# A helical minibinder against a RelE/ParE family toxin

The starting design was an 80-residue, three-helix minibinder set against a type II toxin-antitoxin system RelE/ParE family toxin from Flavobacterium. All structures and binding effects were computed, not measured.

Target sequence: MQIIWSKNAQITFDAIVVYLENNFGNTVAKKFIAKANSNIQVIAKFPNLYKAISLKQSVRKATISKVCSFYYEVNEDTIVVLYFWDNRQEPIDF

Starting binder: MLTRILSKVMKKVLSAIDAGKKKEEVKKIVRKQQKRDIKEVRREAKKNGISPEETERILRTYYLAFNIAFDFIDYLYKDQ

A model of the two together, with the target as the first chain:
């Protein structure tokens, strides 16, 4: 199946990468990129591997790590990556 | 900063969806949180002597996060 990245997926993915680079260095950021790409390749082969959200059966949540997931939608011939989610809770930075 | 703001908002969005709330209810929750967060940013920026330019950059990041959340809500509910 063809993989399409939404604008918001690109924005949220890039934000996580920048965060990882700044706080943990390039090696951690590169491992995240590799793991995300590996998960995307898996869902291209097995689009329904991950559970659907309650509201919409075509939309699913893939888990990359304990703290990061992404949402995607399965269409006829395409998978649309919707956004990446970082599950950390931190205060507002000033 | 974007990922933290978005994660907080999206946690509320996804929880409301799981509770069976309708699109308008979920949007209302997000608008309420946005209003609170914008007020807090302006107050803390003034209190800490943050320049108007820096405050604007922070606010743009908040608006981006909330726009992503609204887009996601619209996407999920478009056929509901």
């Amino acid at each position: 199946m063809q993989i399409i990245w939404s604008k918001n997926a690109q924005i949220t993915f890039d934000a996580i990468v920048v965060y990882l680079e700044n706080n943990f260095g390039n090696t951690v950021a590169k491992k995240f990129i590799a793991k995300a790409n590996s998960n995307i390749q898996v869902i291209a082969k097995f689009p329904n591997l991950y559970k659907a959200i309650s509201l919409k059966q075509s939309v699913r949540k893939a888990t990359i790590s304990k703290v990061c997931s992404f949402y995607y939608e399965v269409n006829e011939d395409t998978i649309v990556v919707l956004y990446f989610w970082d599950n950390r809770q931190e205060p507002i930075d000033f | 900063m974007l990922t933290r703001i978005l994660s907080k908002v999206m946690k509320k969005v996804l929880s409301a969806i799981d509770a069976g709330k309708k699109k308008e209810e979920v949007k209302k929750i997000v608008r309420k949180q946005q209003k609170r967060d914008i007020k807090e940013v302006r107050r803390e920026a003034k209190k800490n002597g943050i320049s108007p330019e820096e405050t604007e950059r922070i606010l743009r990041t908040y608006y981006l996060a909330f726009n992503i959340a609204f887009d996601f809500i619209d996407y999920l509910y478009k056929d509901q």

The binder's first helix ran from target Ala15 and Ile16 across the aromatic strand residues Tyr83, Trp85 and Tyr71. Its third helix covered target Asn8, Leu55, Glu73 and Leu82, while its second met Phe94 on the target's tail. Each design added binder mutations to the baseline, the best design so far.

## Pro7 and Arg77

The first design had proline in place of Ser7 and arginine in place of Tyr77. Ser7, in helix 1, had hydrogen-bonded to the target's Asp86 backbone; Tyr77, in helix 3, had rested on target Leu55.

Bearing both mutations, the binder was predicted to bind far less strongly. No reliable pose emerged. Proline may have distorted the helix, or arginine spoiled a nonpolar contact.

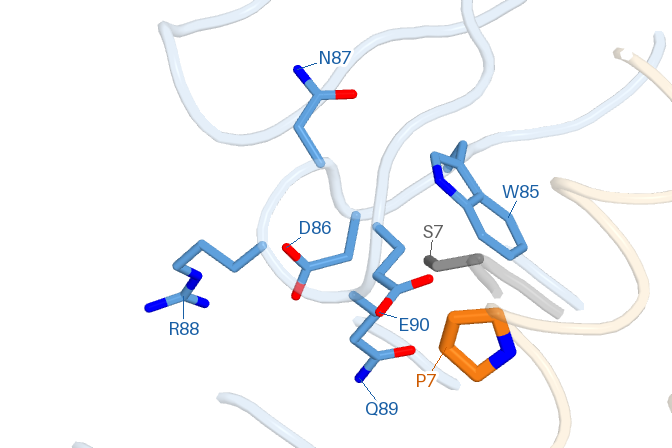
Proline (orange) in place of Ser7 (gray), with target residues Trp85 through Glu90 in blue. These views use one predicted model apiece and draw its polar contacts as dashes; only those that persist from model to model count as bonds in the text.

## Glu7 and Leu10

Glutamate in place of Ser7 came with leucine in place of Met10, which had leaned from helix 1 onto target Tyr83.

Taken together, they appeared strongly to disfavor predicted binding. Glu7 lay against target Trp85, Asp86 and Asn87, and Leu10 still met Tyr83, but the hydrogen bond to target Asn8 vanished. A larger, acidic residue beside Asp86 plausibly fitted badly.

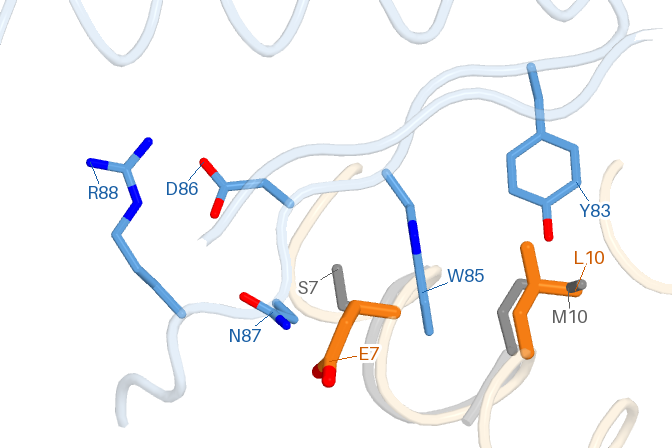
Glutamate in place of Ser7 and leucine in place of Met10, near target Tyr83, Trp85 and Asp86.

## Met3 and Ile4

Helix 1 received methionine in place of Thr3, which had touched target Ala15 and Ile16, and isoleucine in place of Arg4, the salt-bridge partner of target Glu90.

The computed effect was about neutral, and the baseline stood. Met3 additionally reached target Thr12 and Trp85, while Ile4 touched Glu90 without pairing charges. Gain and loss may have cancelled.

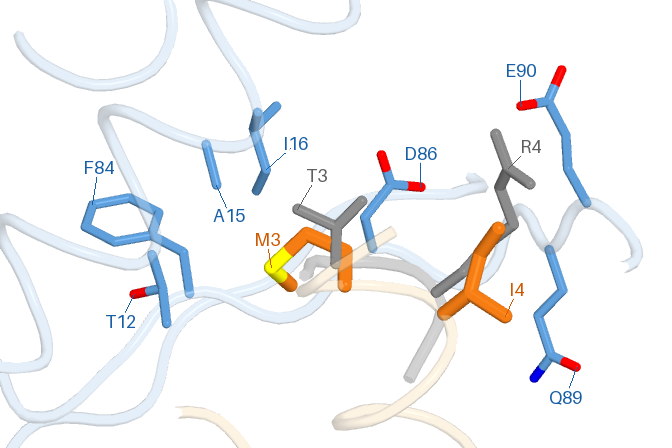
Methionine in place of Thr3 and isoleucine in place of Arg4, near target Thr12, Ile16 and Glu90.

## Phe3 and His7

Phenylalanine in place of Thr3 and histidine in place of Ser7 put rings where small side chains had met target Ala15, Ile16 and Asp86.

Once both were included, binding was expected to decrease. Phe3 added target Thr12 and Asp86, and His7 met Trp85, but the serine hydrogen bond and binder Arg4's salt bridge disappeared. The bulk may have shifted helix 1.

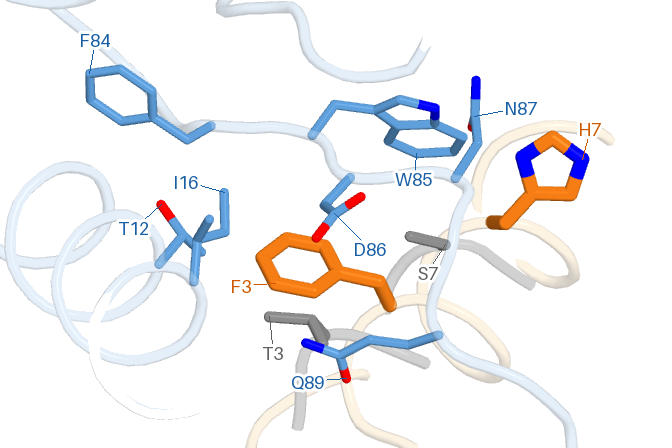
Phenylalanine in place of Thr3 and histidine in place of Ser7, near target Thr12, Trp85 and Asp86.

## Val6 and Arg47

Valine in place of Leu6 shortened a helix 1 contact with target Tyr83. Arginine in place of Lys47 changed a helix 2 residue with no steady partner.

Following these mutations, the modelled complex was about equally stable, and neither was kept. Val6 still reached Tyr83 and Arg47 remained unengaged, suggesting that a smaller hydrophobe sufficed at position 6.

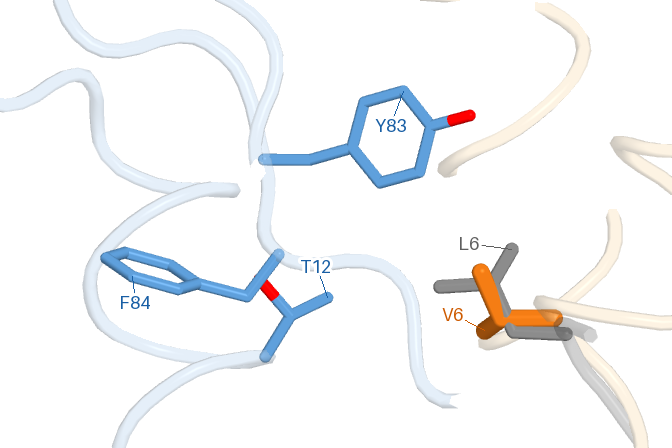
Valine in place of Leu6, near target Thr12, Tyr83 and Phe84.

## Gly7 and Arg78

Glycine in place of Ser7 removed the hydroxyl facing target Asp86. Arginine in place of Lys78 altered a loop residue without lasting target contacts.

Bearing this pair, the binder was predicted to bind more strongly, and it became the baseline. Gly7 only grazed target Trp85 and Asp86; Arg78 formed a salt bridge with target Glu73, despite the target's positive Lys56 nearby. Reduced crowding, the new charge pair, or both could have helped.

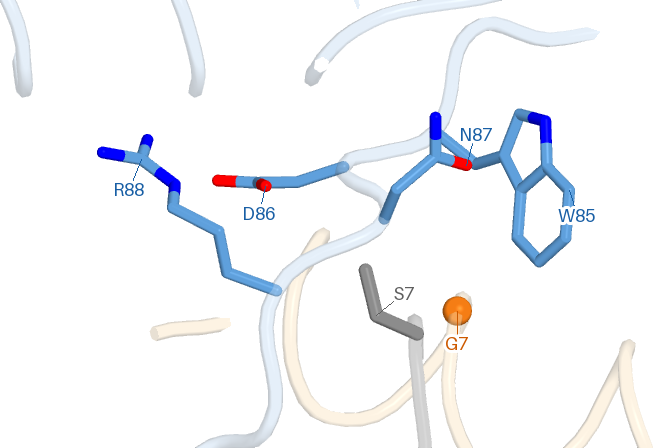
Glycine in place of Ser7, near target Trp85 through Arg88.

## Gly18 and Leu45

This design had glycine in place of Asp18, which had hydrogen-bonded from helix 1 to target Ser54, and leucine in place of Ala45, a helix 2 neighbor of target Phe94.

Taken jointly, they appeared to disfavor predicted binding. Gly18 scarcely reached Ser54, and neither Leu45 nor binder Ile58 held Phe94. Either site could have accounted for the decline.

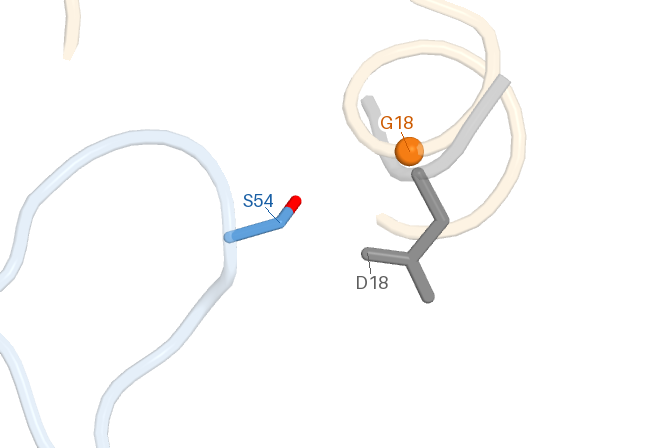
Glycine in place of Asp18, near target Ser54.

## Asn11 and Val40

Asparagine in place of Lys11, in helix 1, accompanied valine in place of Glu40, in helix 2. The originals had contacted target Trp85 and Ile92, respectively.

The predicted effect was roughly neutral, leaving the baseline unchanged. Both contacts faded, while binder Arg4 gained one with target Arg88. Neither long side chain seemed essential.

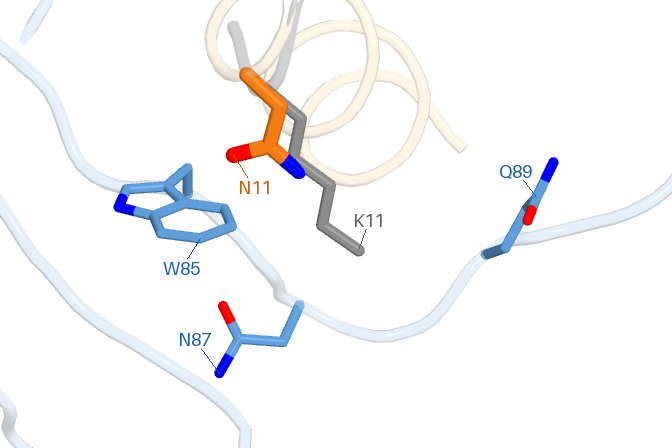
Asparagine in place of Lys11, near target Trp85, Asn87 and Gln89.

## Val50 and Trp72

Valine in place of Ile50 trimmed a loop contact with target Phe94. Tryptophan in place of Phe72 enlarged a helix 3 ring seated among target Tyr71, Leu82 and Tyr83.

With both present, binding was expected to fall below the baseline. Each kept its partners, but binder Asp71 lost its hydrogen bond to target Asn8. The larger ring may have nudged helix 3.

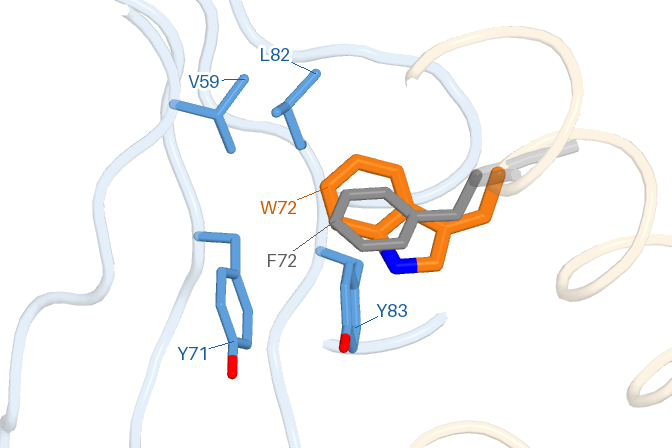
Tryptophan in place of Phe72, near target Val59, Tyr71, Leu82 and Tyr83.

## Glu10 and Phe62

Glutamate went in place of Met10, then lying against target Tyr83 and Trp85, and phenylalanine in place of Tyr62, which had brushed target Ile92 from helix 3.

Following these mutations, the modelled complex was more stable, and both were carried forward. Glu10 formed a salt bridge with target Lys61 and hydrogen bonds with Tyr71 and Trp85, while Phe62 settled onto Ile92. The carboxylate probably satisfied polar groups that methionine had left unused, although Phe62 may have contributed.

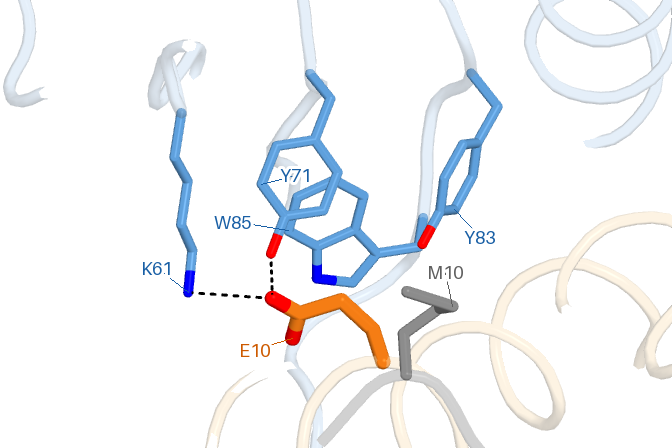
Glutamate in place of Met10, near target Lys61, Tyr71, Tyr83 and Trp85.

## Val3 and Leu10

Valine in place of Thr3 was paired with leucine in place of Glu10, the partner of target Lys61. Thr3 had touched target Thr12, Ile16 and Trp85 and shared a backbone hydrogen bond with Asp86.

Together they appeared to disfavor computed binding severely. Val3 kept broad contact but lost the backbone bond, and Leu10 met only target Tyr83. Losing the glutamate's polar network was a likely cause.

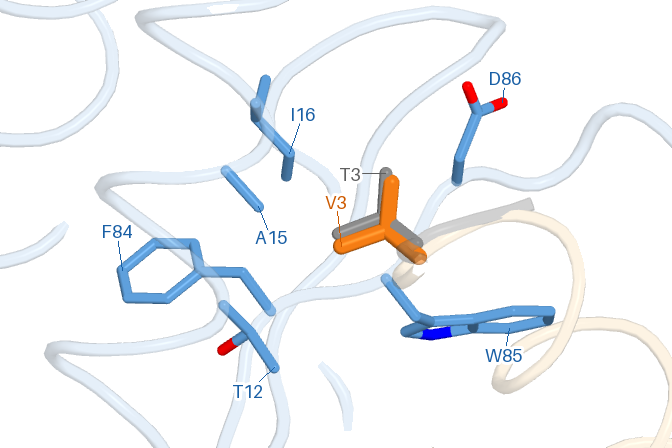
Valine in place of Thr3, near target Thr12, Ile16, Trp85 and Asp86.

## Arg40 and Tyr66

Arginine stood in place of Glu40, now only skimming target Phe94, and tyrosine in place of Phe66, a helix 3 residue without a steady partner.

The predicted effect on binding was about neutral, and neither was retained. Arg40 made glancing contact with target Glu90 and Tyr66 found no partner, so presumably little changed at the interface.

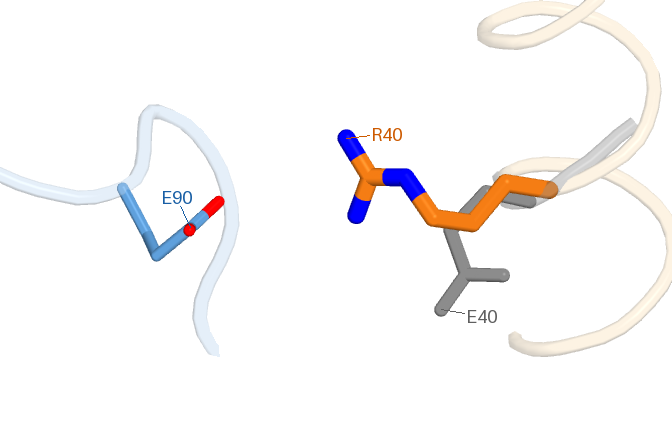
Arginine in place of Glu40, near target Glu90.

## Thr68 and Arg77

Helix 3 took threonine in place of Ile68, which had covered target Asn8 and Tyr83, and arginine in place of Tyr77, beside target Leu55.

Once these were introduced, binding was expected to drop sharply. The binder could not be placed with confidence, so contacts offered no explanation, though both mutations made contact sites more polar.

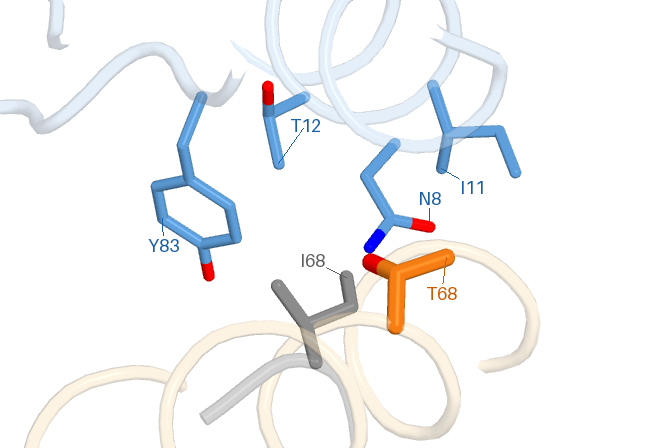
Threonine in place of Ile68, near target Asn8, Ile11, Thr12 and Tyr83.

## Phe64 and Asn68

The same helix received phenylalanine in place of Leu64, which had hardly reached target Ile11, and asparagine in place of Ile68, over target Asn8 and Tyr83.

Following this change, the complex was predicted to be less stable. Phe64 engaged Ile11, and Asn68 made a backbone-mediated hydrogen bond with Asn8 but left Tyr83. The lost nonpolar contact perhaps outweighed those gains.

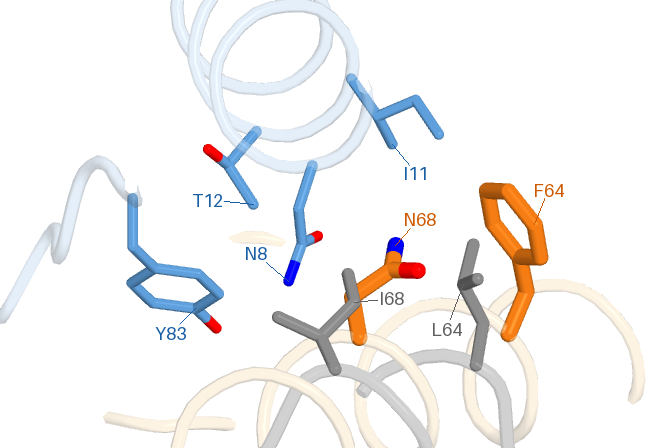
Asparagine in place of Ile68 and phenylalanine in place of Leu64, near target Asn8, Ile11 and Tyr83.

## Trp40 and His50

Tryptophan went in place of Glu40, at the margin of target Phe94, and histidine in place of Ile50, which by now lacked a steady contact.

Bearing both, the binder was predicted to bind more strongly and became the baseline. Both rings lay against Phe94, and His50 hydrogen-bonded to its backbone. Binder Met1 also reached Phe94, and Arg4 reached target Ile92. Enclosing the target's tail probably explained the gain.

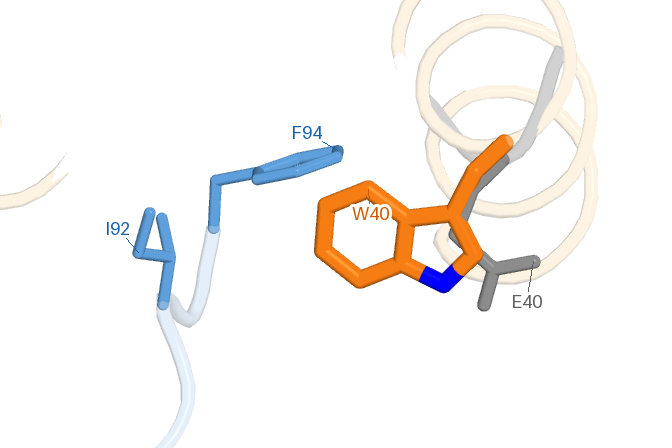
Tryptophan in place of Glu40, near target Ile92 and Phe94.

## Ser45 and Val75

Serine in place of Ala45, marginal to target Phe94, came with valine in place of Tyr75. That helix 3 tyrosine had hydrogen-bonded to target Glu73 and rested on Leu82.

Taken as a pair, they appeared to disfavor modelled binding. Ser45 stayed marginal, while Val75 lost the hydrogen bond and only brushed its target neighbors. Valine seemingly lacked both the reach and the hydroxyl this site favored.

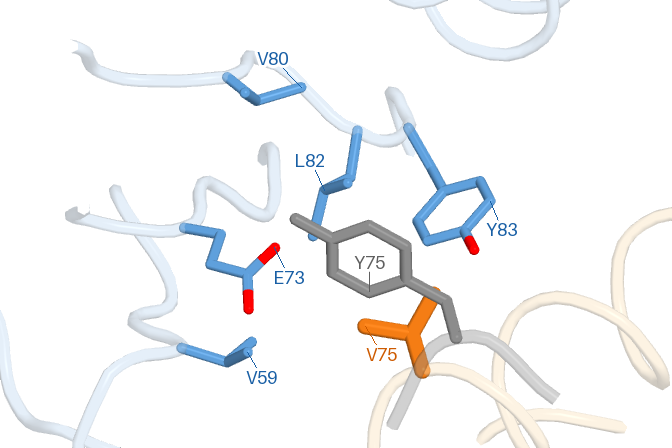
Valine in place of Tyr75, near target Val59, Glu73 and Leu82.

## Val40 and Tyr50

Valine in place of Trp40 and tyrosine in place of His50 altered the two rings holding target Phe94.

The computed effect was strongly unfavorable. Tyr50 preserved the contact and the backbone hydrogen bond, whereas Val40 scarcely reached Phe94 and binder Met1 withdrew. This pointed toward the missing tryptophan, without excluding a cost from tyrosine.

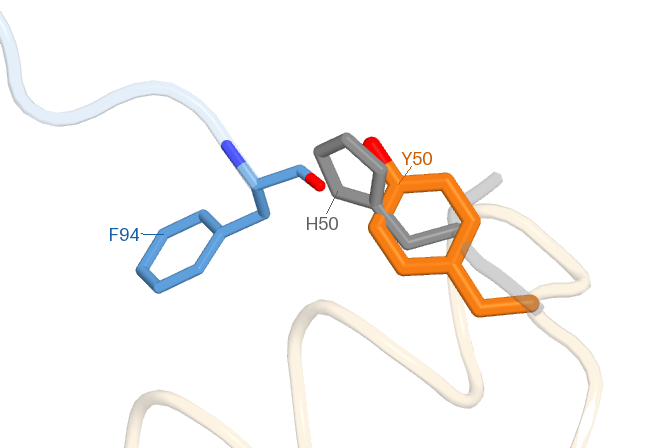
Tyrosine in place of His50, near target Phe94.

## Asn6 and Phe8

Helix 1 took asparagine in place of Leu6, which had met target Thr12 and Tyr83, and phenylalanine in place of Lys8, which had lain along target Ile92.

With both included, binding was expected to decrease greatly. Asn6 made only faint contacts, and Phe8 no steady ones. Since valine had been tolerated at position 6, polarity there may have mattered more than size, though Phe8 could also have hurt.

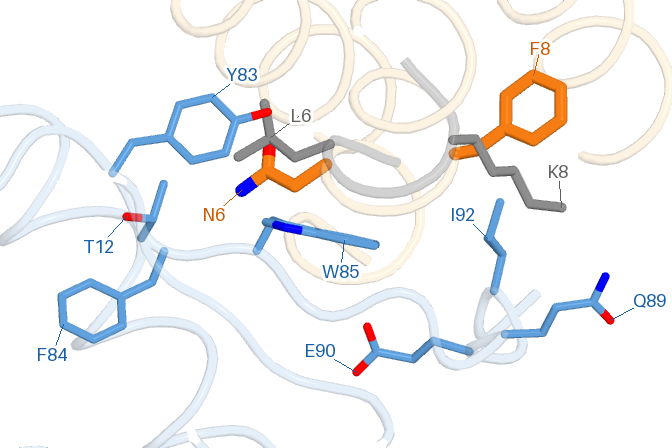
Asparagine in place of Leu6 and phenylalanine in place of Lys8, near target Thr12, Tyr83 and Ile92.

## Lys72 and Ala77

Lysine went in place of Phe72, seated among target Tyr71, Leu82 and Tyr83, and alanine in place of Tyr77, against target Leu55.

Following these mutations, the complex was predicted to be far less stable, with no dependable pose. A charge in the hydrophobic seat or the uncovering of Leu55 could have been responsible.

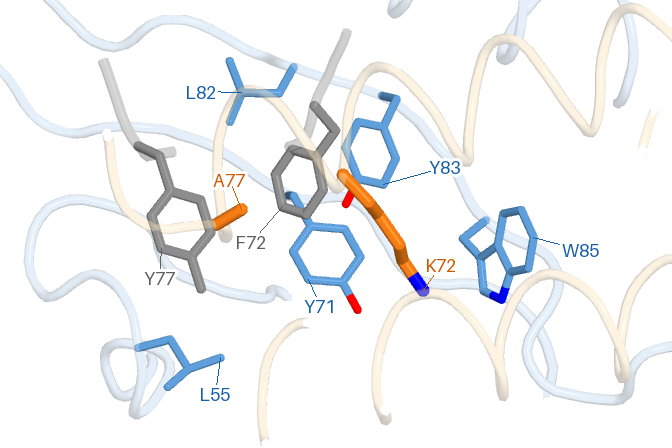
Lysine in place of Phe72 and alanine in place of Tyr77, near target Leu55, Tyr71, Leu82 and Tyr83.

## What the predictions favored

The best design carried Gly7, Glu10, Trp40, His50, Phe62 and Arg78. Its interface was confidently modelled, and its predicted binding far surpassed the starting design's.

Final binder: MLTRILGKVEKKVLSAIDAGKKKEEVKKIVRKQQKRDIKWVRREAKKNGHSPEETERILRTFYLAFNIAFDFIDYLYRDQ

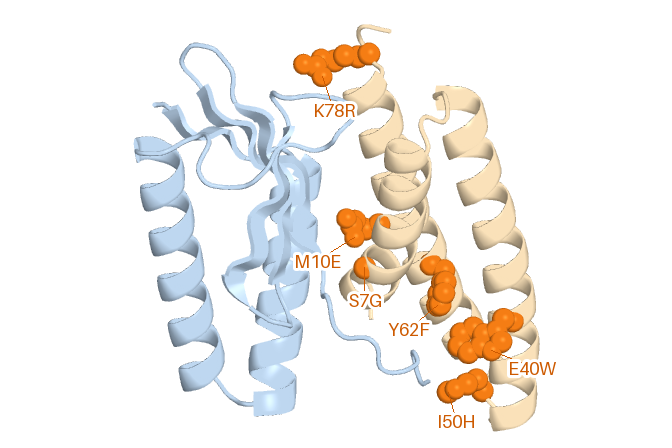
The final complex, with the target pale blue, the binder pale orange and the mutated side chains as orange spheres.

Because mutations came in pairs, individual preferences remained inferences. Along binder helix 1, the predictions favored a hydrophobe at position 6, minimal bulk at 7, and a carboxylate at 10 facing target Lys61, Tyr71 and Trp85. Around target Phe94, they favored a large aromatic at binder position 40 together with histidine at 50.

On helix 3, they favored keeping nonpolar Ile68 and Phe72 against target Tyr83, and Tyr77 against target Leu55. Binder Tyr75 and the nearby Arg78 offered target Glu73 a hydroxyl and a positive charge. Binder positions 11, 47 and 66 tolerated the changes tried.

Predicted binding suffered in designs with proline or bulky residues at 7, leucine at 10, polar residues at 6 or 68, tryptophan or lysine at 72, glycine at 18 combined with leucine at 45, or the loss of either tyrosine at 75 and 77.